Nanobody substitutions against an AraC family regulator

The target was an AraC family transcriptional regulator from Bacteroidota, possibly a single domain of the protein.

Target sequence: MYLHTLISREISSFKSIIEMNTYSNLKLEEIAFLCNMSLSTFKRRFISEYNEAPGKWLKNKRLQRAKKMLESGNLKPSDIYLEMGYNNLSNFSTAFKKKFGVSPKNVF

Starting nanobody, numbered sequentially rather than by an antibody scheme: QVQLQESGGGLVQAGGSLRLSCAVSGISVSDLYLYWYRQAPGKQRELVAIITIEDLINYADSAKGRFTISRDNTKNTVYLQMDNLKPEDTAVYYCNASNLKSRYWGQGTQVTVSS

Folding the sequences together gives this model.
Amino acid sequence: MYLHTLISREISSFKSIIEMNTYSNLKLEEIAFLCNMSLSTFKRRFISEYNEAPGKWLKNKRLQRAKKMLESGNLKPSDIYLEMGYNNLSNFSTAFKKKFGVSPKNVF
Amino acid sequence: QVQLQESGGGLVQAGGSLRLSCAVSGISVSDLYLYWYRQAPGKQRELVAIITIEDLINYADSAKGRFTISRDNTKNTVYLQMDNLKPEDTAVYYCNASNLKSRYWGQGTQVTVSS
């Protein structure tokens, strides 16, 4: 009983820290630091829990959020690409189109 | 314009204490992820302490139990209280902050711990 509770709390803490920082400007090593892990241990644990490398997972989550923000009609790609972690609009547009099949300026 | 300015460094005997301050202008510390990094001569810069927007705090193993990061929203300042200082804590300490748009660095303050 208590062992299952302790394991559940640890898993929740790890996933909770990741969820709280999915859209933050933290580097992977800083998220790992919050989890009390080296970057290499964090990457192994992340792949074990999520079946995907953390860099790719974060990229996909940020693109999904960007799509939702653009679908609202209140924002343009130029308003959001920095918050999604891209250094320039061209890189954002390329990644977005690769994932969704349409340019971010052409969403809905 | 966002600026970070560290102060409070200096020379201290082993076992002593220092409080580093980082005054932030141009943005509220409550809207930032806040960090202290340090770099000793000939070594890579390392993360020492973090406080998130949600007040989640963690430290490097070398700092746990001796260092305390905090922020004061009314003074718009972040602190690093360093107790029981050791010669291996000698380094330039950097205040660092980030949000969704950017990452900001201070100029650094020297901490020297003599035996």

The structures and binding effects described here were all predicted by computation, and none was measured.

Trial 1. The substitution Y35->W enlarged a CDR1 tyrosine that rested against the target's L26 and E30. It was computed to be unfavorable, and the starting design remained the template, the best design so far and the basis for the next trial. The variant could not be placed reliably on the target. Tryptophan is bulkier than tyrosine and lacks its hydroxyl, so it may have fitted poorly beside that leucine and glutamate.

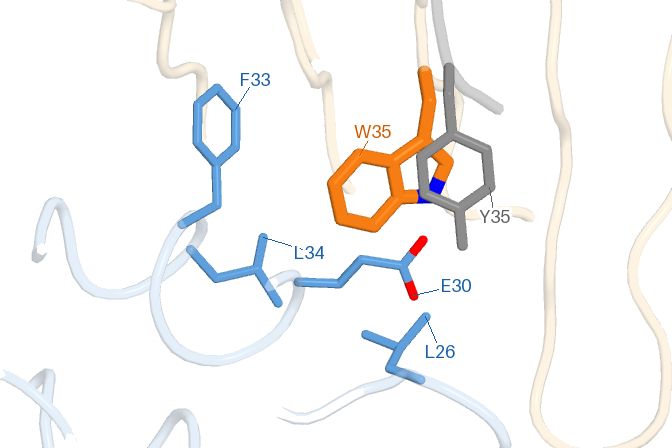
Y35->W is shown near the target's L26, E30, F33 and L34, with the old side chain in gray, the new one in orange and target residues in blue. Here and below, any dashes link polar atoms that lie close in one sampled model; only those that persist from model to model count as bonds in the text.

Trial 2. In CDR2, T52->D replaced a threonine that packed against the target's L34. The modelled interface deteriorated sharply, and the substitution was dropped. No dependable binding position emerged. A likely reason is that a carboxylate gives up favorable interactions with water when pressed against a leucine, and gets nothing in return.

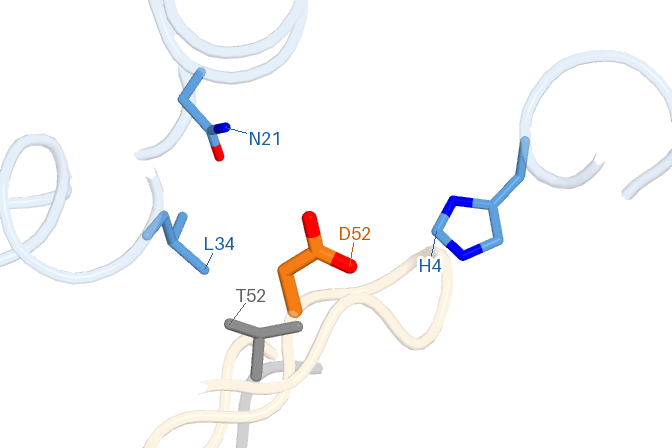
T52->D is shown with the target's H4, N21 and L34.

Trial 3. S102->Y put an aromatic ring on a CDR3 position that only grazed the target's N25. The predicted effect was neutral, so the template stayed. Tyrosine touched N25 just as lightly, and the binder's E54 lost its packing on the target's M20. The extra bulk apparently found no surface to use.

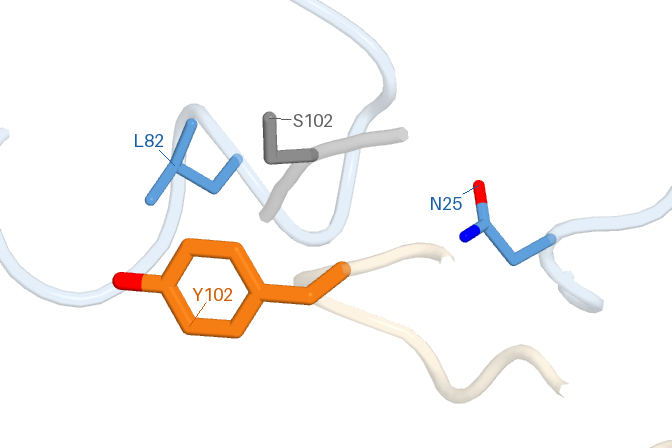
S102->Y is shown with the target's N25 and L82.

Trial 4. Three substitutions came together: I50->V and Y59->R in CDR2, and S98->G in CDR3. I50 had packed on the target's F33 and L34, Y59 had brushed F33, and S98 had brushed N25 and L26. The set was computed to be about neutral and was not kept. The nanobody shifted, with R59 forming a salt bridge to the target's E10, V50 only skimming M20, N21 and L34, and G98 skimming N25. The binder's Y33 and Y35 gained hydrogen bonds to the target backbone but lost packing on L26 and E30, respectively. Gains and losses may have cancelled.

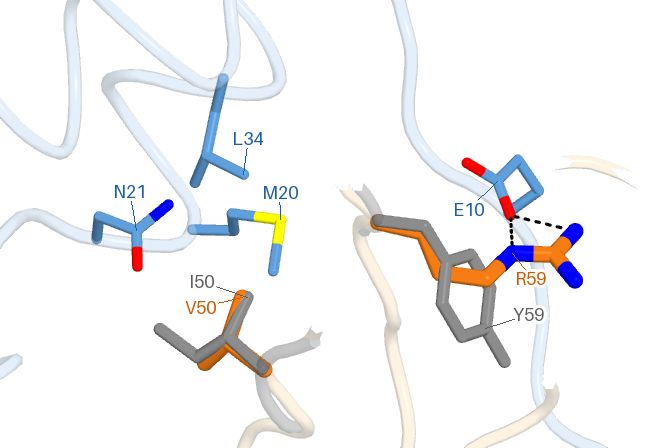
I50->V and Y59->R are shown with the target's E10, M20, N21 and L34, the old binder laid onto the new pose.

Trial 5. This trial combined Y33->I in CDR1 with S98->L and R103->T in CDR3. Y33 had lain against the target's S24 and L26, and S98 had been in slight contact with N25 and L26. R103 had formed a salt bridge with the target's E30 and a hydrogen bond to the N25 backbone, while sitting near the like charge of K27. The predicted effect was strongly negative, and all three were discarded. The variant's placement was too uncertain to read contacts from. Removing the salt bridge and crowding position 98 were both plausible causes, but could not be separated.

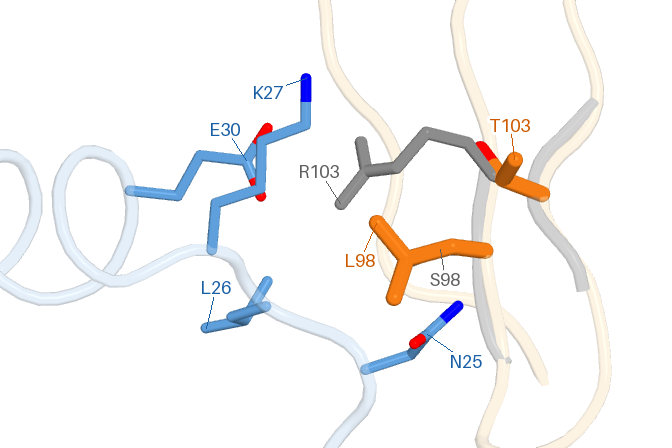
R103->T and S98->L are shown with the target's N25, L26, K27 and E30, the variant laid onto the template's pose.

Trial 6. S98->V changed only the small CDR3 serine at the edge of the target's N25 and L26. The modelled interface deteriorated, leaving the template as it was. Again the complex had no trustworthy arrangement. Since glycine had appeared in a neutral set and leucine in an unfavorable one, this position probably had little room for a branched, nonpolar side chain.

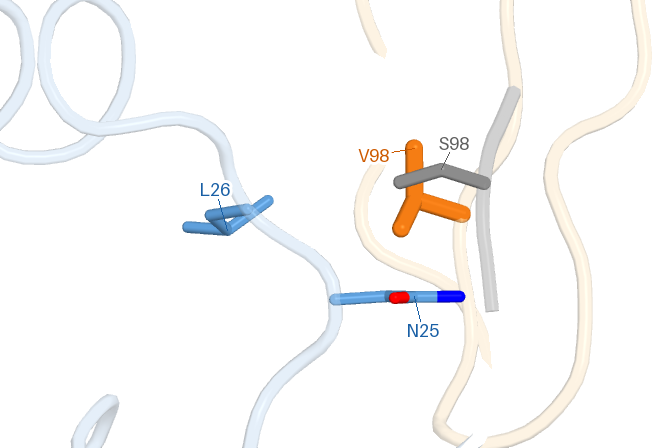
S98->V is shown with the target's N25 and L26.

Trial 7. The CDR2 substitution N58->K replaced an asparagine that packed on the target's F33 and hydrogen-bonded to both the F33 backbone and N36. The modelled interface was essentially unchanged in quality, and lysine was not adopted. K58 lay against F33 and L34 without those hydrogen bonds, while the binder's Y35, E54 and L56 lost some packing. The asparagine's hydrogen bonds thus seemed dispensable, perhaps because lysine's long hydrocarbon stem compensated.

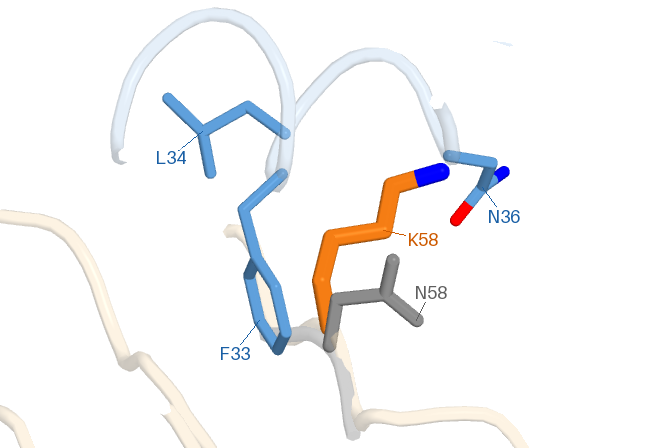
N58->K is shown with the target's F33, L34 and N36.

Trial 8. N58->D exchanged the same asparagine, beside the target's F33 and N36, for its acidic counterpart. This was computed to be unfavorable and was set aside. The prediction did not settle on a convincing pose. Aspartate has nearly the same shape as asparagine, which pointed to charge as the problem. Unlike lysine, it holds that charge close to the backbone, here probably against a nonpolar surface.

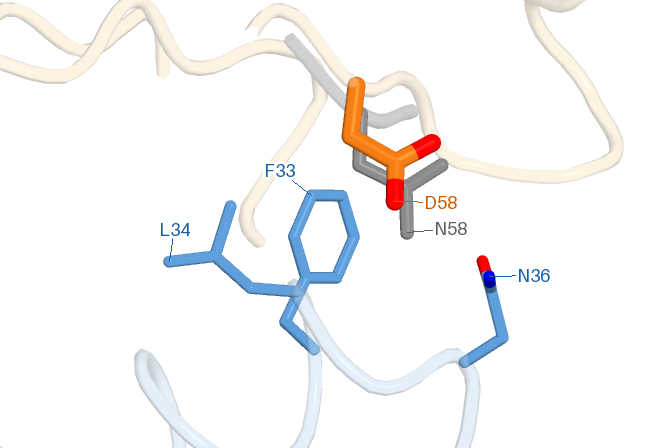
N58->D is shown with the target's F33, L34 and N36.

Trial 9. S102->D introduced a negative charge where the CDR3 serine lightly touched the target's N25. With a negligible predicted effect, it did not enter the template. Aspartate kept the same marginal contact, and the binder's L47 stopped packing on the target's E30. Tolerance of both tyrosine and aspartate suggested that position 102 faced mostly solvent.

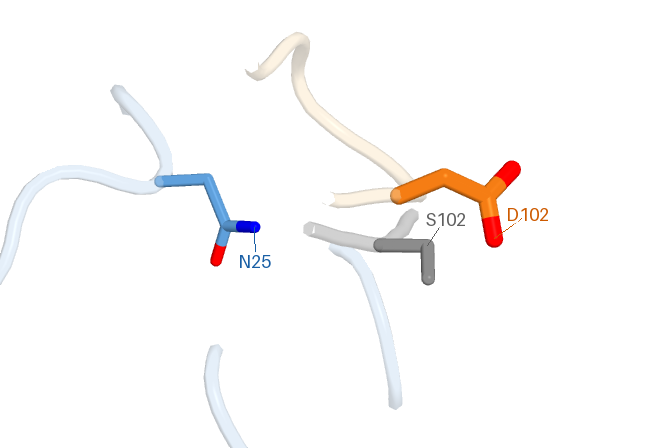
S102->D is shown with the target's N25.

Trial 10. L100->F altered a CDR3 leucine that packed on the target's S24 and E83. The modelled interface improved, and this variant became the template. F100 packed on the target's L82 and E83, although the binder's L47 and E54 lost their packing on E30 and M20. The larger, flat ring probably helped by reaching the nonpolar surface of L82.

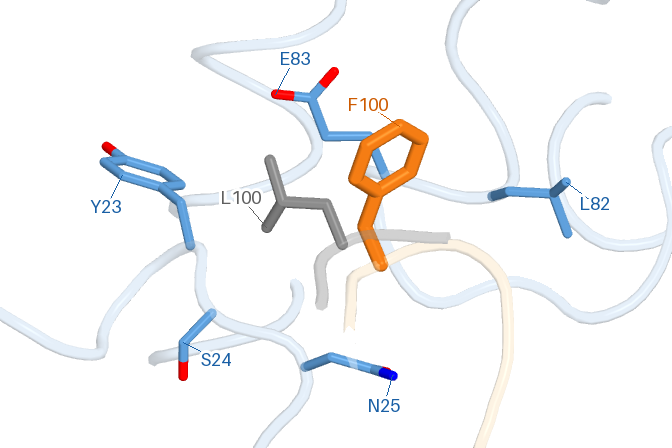
L100->F is shown with the target's Y23, S24, N25, L82 and E83.

Trial 11. E54->Q removed the charge from a CDR2 glutamate that now just grazed the target's M20. It was computed to be neither favorable nor unfavorable, so the template kept E54. Glutamine packed on M20, while the binder's N58 lost its hydrogen bond to the target's N36. Charge at this peripheral position appeared to matter little.

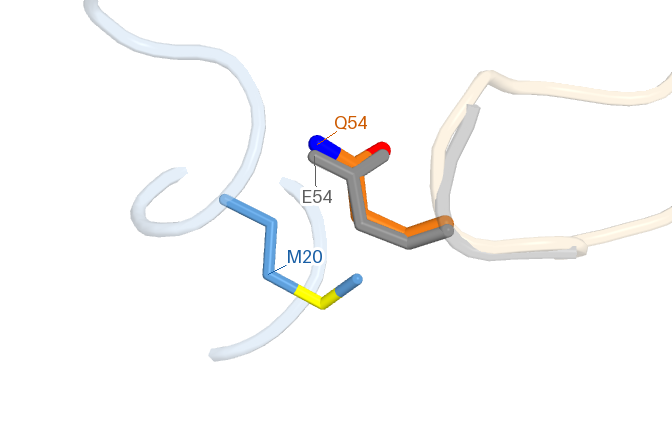
E54->Q is shown with the target's M20.

Trial 12. Y35->I, I50->D and E54->Q were made together. Y35 had packed on the target's L26 and E30, I50 on F33 and L34, and E54 had made glancing contact with M20. The combination was computed to be highly unfavorable and was not carried forward. No reliable complex was obtained. E54->Q had been neutral alone, so suspicion fell on the other two, which removed a tyrosine beside E30 and put a charge against a hydrophobic patch.

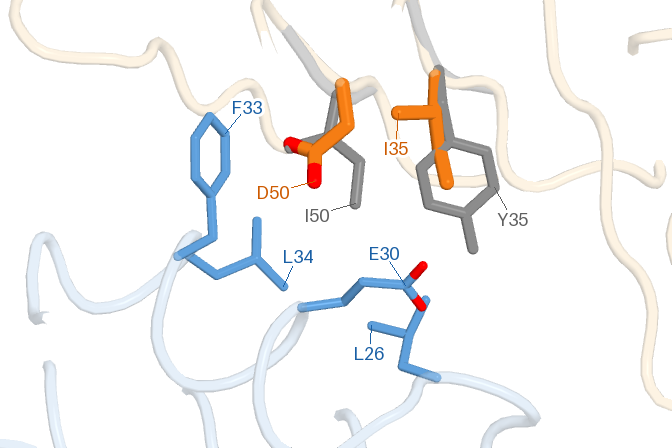
I50->D and Y35->I are shown with the target's L26, E30, F33 and L34, the variant laid onto the template's pose.

Trial 13. R103->P replaced the CDR3 arginine that paired with the target's E30 near K27. The predicted effect was negative, and arginine was retained. Proline made no lasting contact with the target. The binder's Y37 also lost its hydrogen bond to E30, while N58 gained one to the backbone of the target's L34. The salt bridge was probably worth more than any repulsion from K27, though proline's constraint on the backbone could also have contributed.

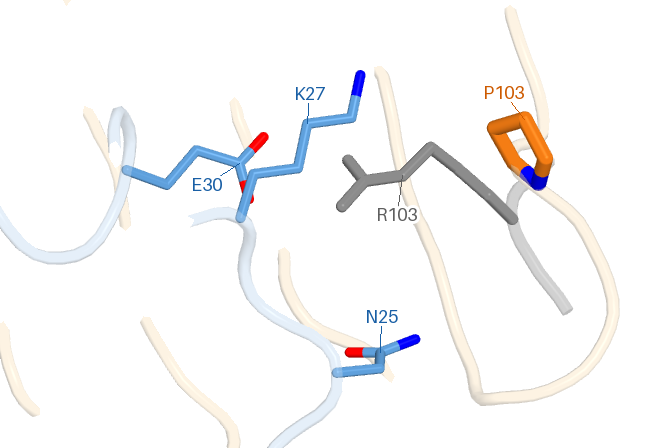
R103->P is shown with the target's N25, K27 and E30.

Trial 14. N58->G removed a side chain that, in this template, packed on the target's F33 and L34 and hydrogen-bonded to N36 and the F33 backbone. The predicted effect was positive, and G58 joined F100 in the template. Glycine made only faint contact with F33 and L34, and the binder's Y37 lost its hydrogen bond to the target's E30. The contacts did not explain the gain. One possibility, consistent with the lysine and aspartate results, is that this patch was better off without a short polar group against it.

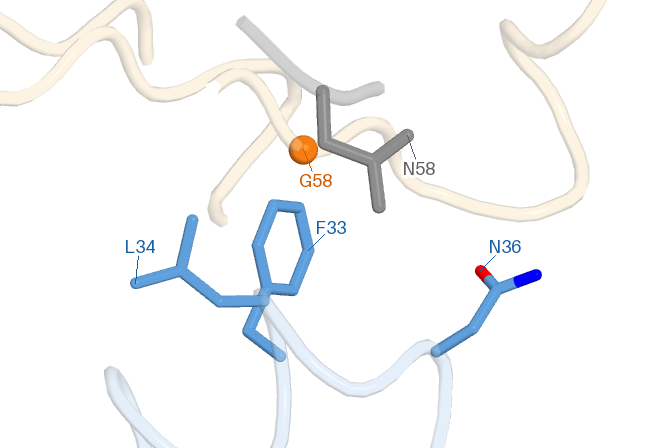
N58->G is shown with the target's F33, L34 and N36.

Trial 15. D55->G changed a CDR2 aspartate that had no persistent contact with the target. The modelled interface neither improved nor deteriorated, and the template stood. Glycine made no contact either, as expected for a position outside the binding surface.

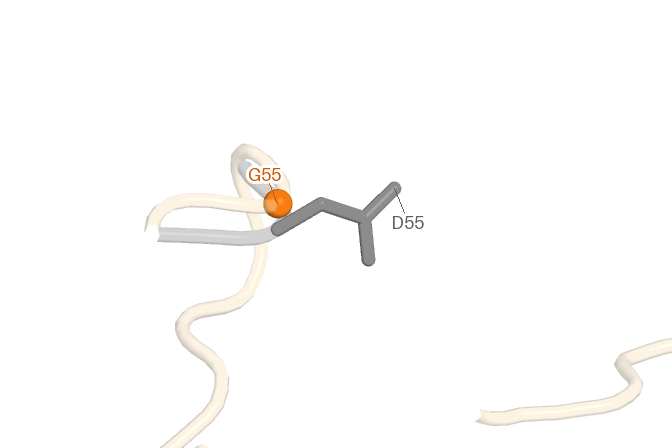
D55->G is shown with no target residue near enough to be drawn.

Trial 16. Y33->V in CDR1, E54->Q in CDR2 and K101->R in CDR3 were introduced together. Y33 had packed on the target's S24, N25 and L26, while E54 and K101 had only brushed M20 and L82, respectively. The modelled interface improved greatly, and all three entered the template. V33 packed on L26 alone, Q54 still only brushed M20, and R101 packed on L82. The binder's S98 gained a hydrogen bond to the target's N25. The smaller valine may have let CDR3 settle closer, and arginine may have covered L82 better. Neither was tested alone, however, and E54->Q had been neutral on an earlier template, so the gain belonged to the set.

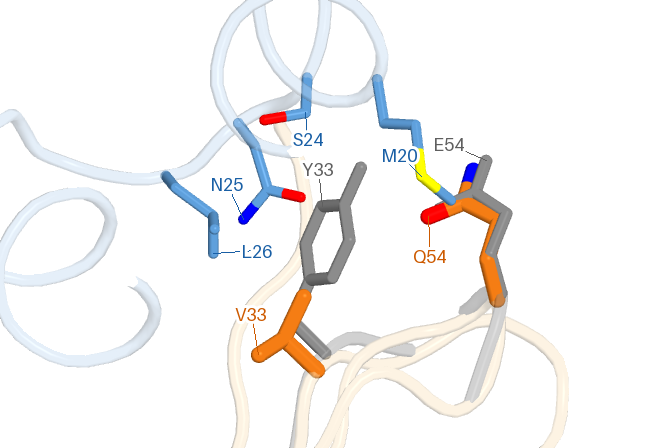
Y33->V and E54->Q are shown with the target's M20, S24, N25 and L26.

Trial 17. Y35->L, G58->D and N99->Y changed one position in each CDR. Y35 had both packed on and hydrogen-bonded to the target's E30, G58 had skimmed F33 and L34, and N99 had skimmed N25. The predicted effect was negative by a wide margin, and the template was kept. L35 packed on E30 but could not hydrogen-bond to it, although the binder's Y37 regained such a bond. D58 packed on F33 and L34 and hydrogen-bonded to N36, Y99 hardly touched N25, and the binder's F100 lost its packing on S24 and N25. No single substitution could be blamed, but aspartate at 58 had already been unfavorable alone, despite the contacts it could make here.

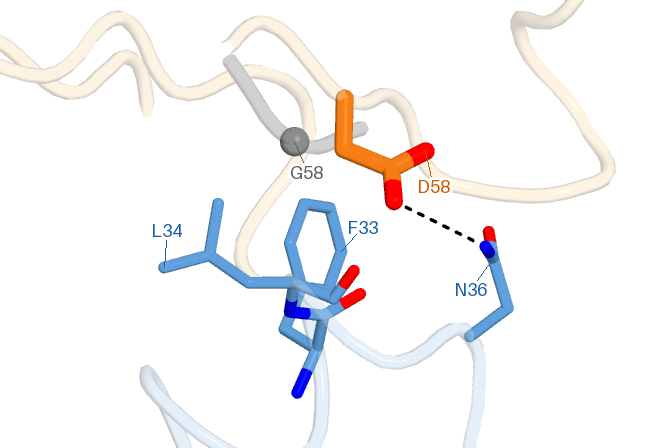
G58->D is shown with the target's F33, L34 and N36.

The best design overall came from trial 16 and carried Y33->V, E54->Q, N58->G, L100->F and K101->R. Its interface was predicted with confidence and was computed to be far more favorable than that of the starting design.

Final sequence: QVQLQESGGGLVQAGGSLRLSCAVSGISVSDLVLYWYRQAPGKQRELVAIITIQDLIGYADSAKGRFTISRDNTKNTVYLQMDNLKPEDTAVYYCNASNFRSRYWGQGTQVTVSS

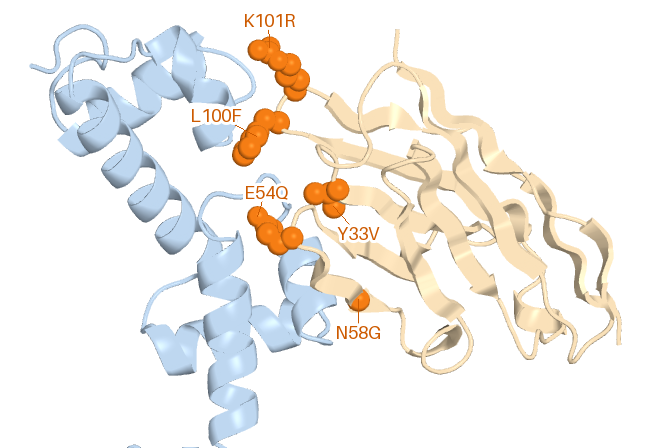
The whole final complex is shown with the target in pale blue, the binder in pale orange and the side chains that differ from the start as orange spheres.

The predictions favor a binder that covers the target's helical F33 and L34 with uncharged, largely nonpolar side chains. The binder's L47, I50, T52, L56 and A60 did this, with L56 also reaching the target's M20 and K64 hydrogen-bonding to the neighboring N36. Glycine was preferred at 58. Aspartate is best avoided against this patch: it was computed to be unfavorable alone at 52 and 58, and was part of a strongly unfavorable set at 50.

At the target's E30, the predictions favor a positive partner and a hydrogen-bond donor, supplied by the binder's R103 and Y35. Every variant that replaced either one fared worse, though several carried other substitutions too. Along the target's S24 to L26 loop, they favor a small residue at binder position 98, where serine hydrogen-bonded to N25, over a branched nonpolar one. They also favor an aromatic ring at 100 that reaches the target's L82 and E83. Valine at 33 against L26 and arginine at 101 against L82 were supported only as part of a combination. Binder positions 54, 55 and 102 tolerated the substitutions tried and appeared to contribute little to predicted binding.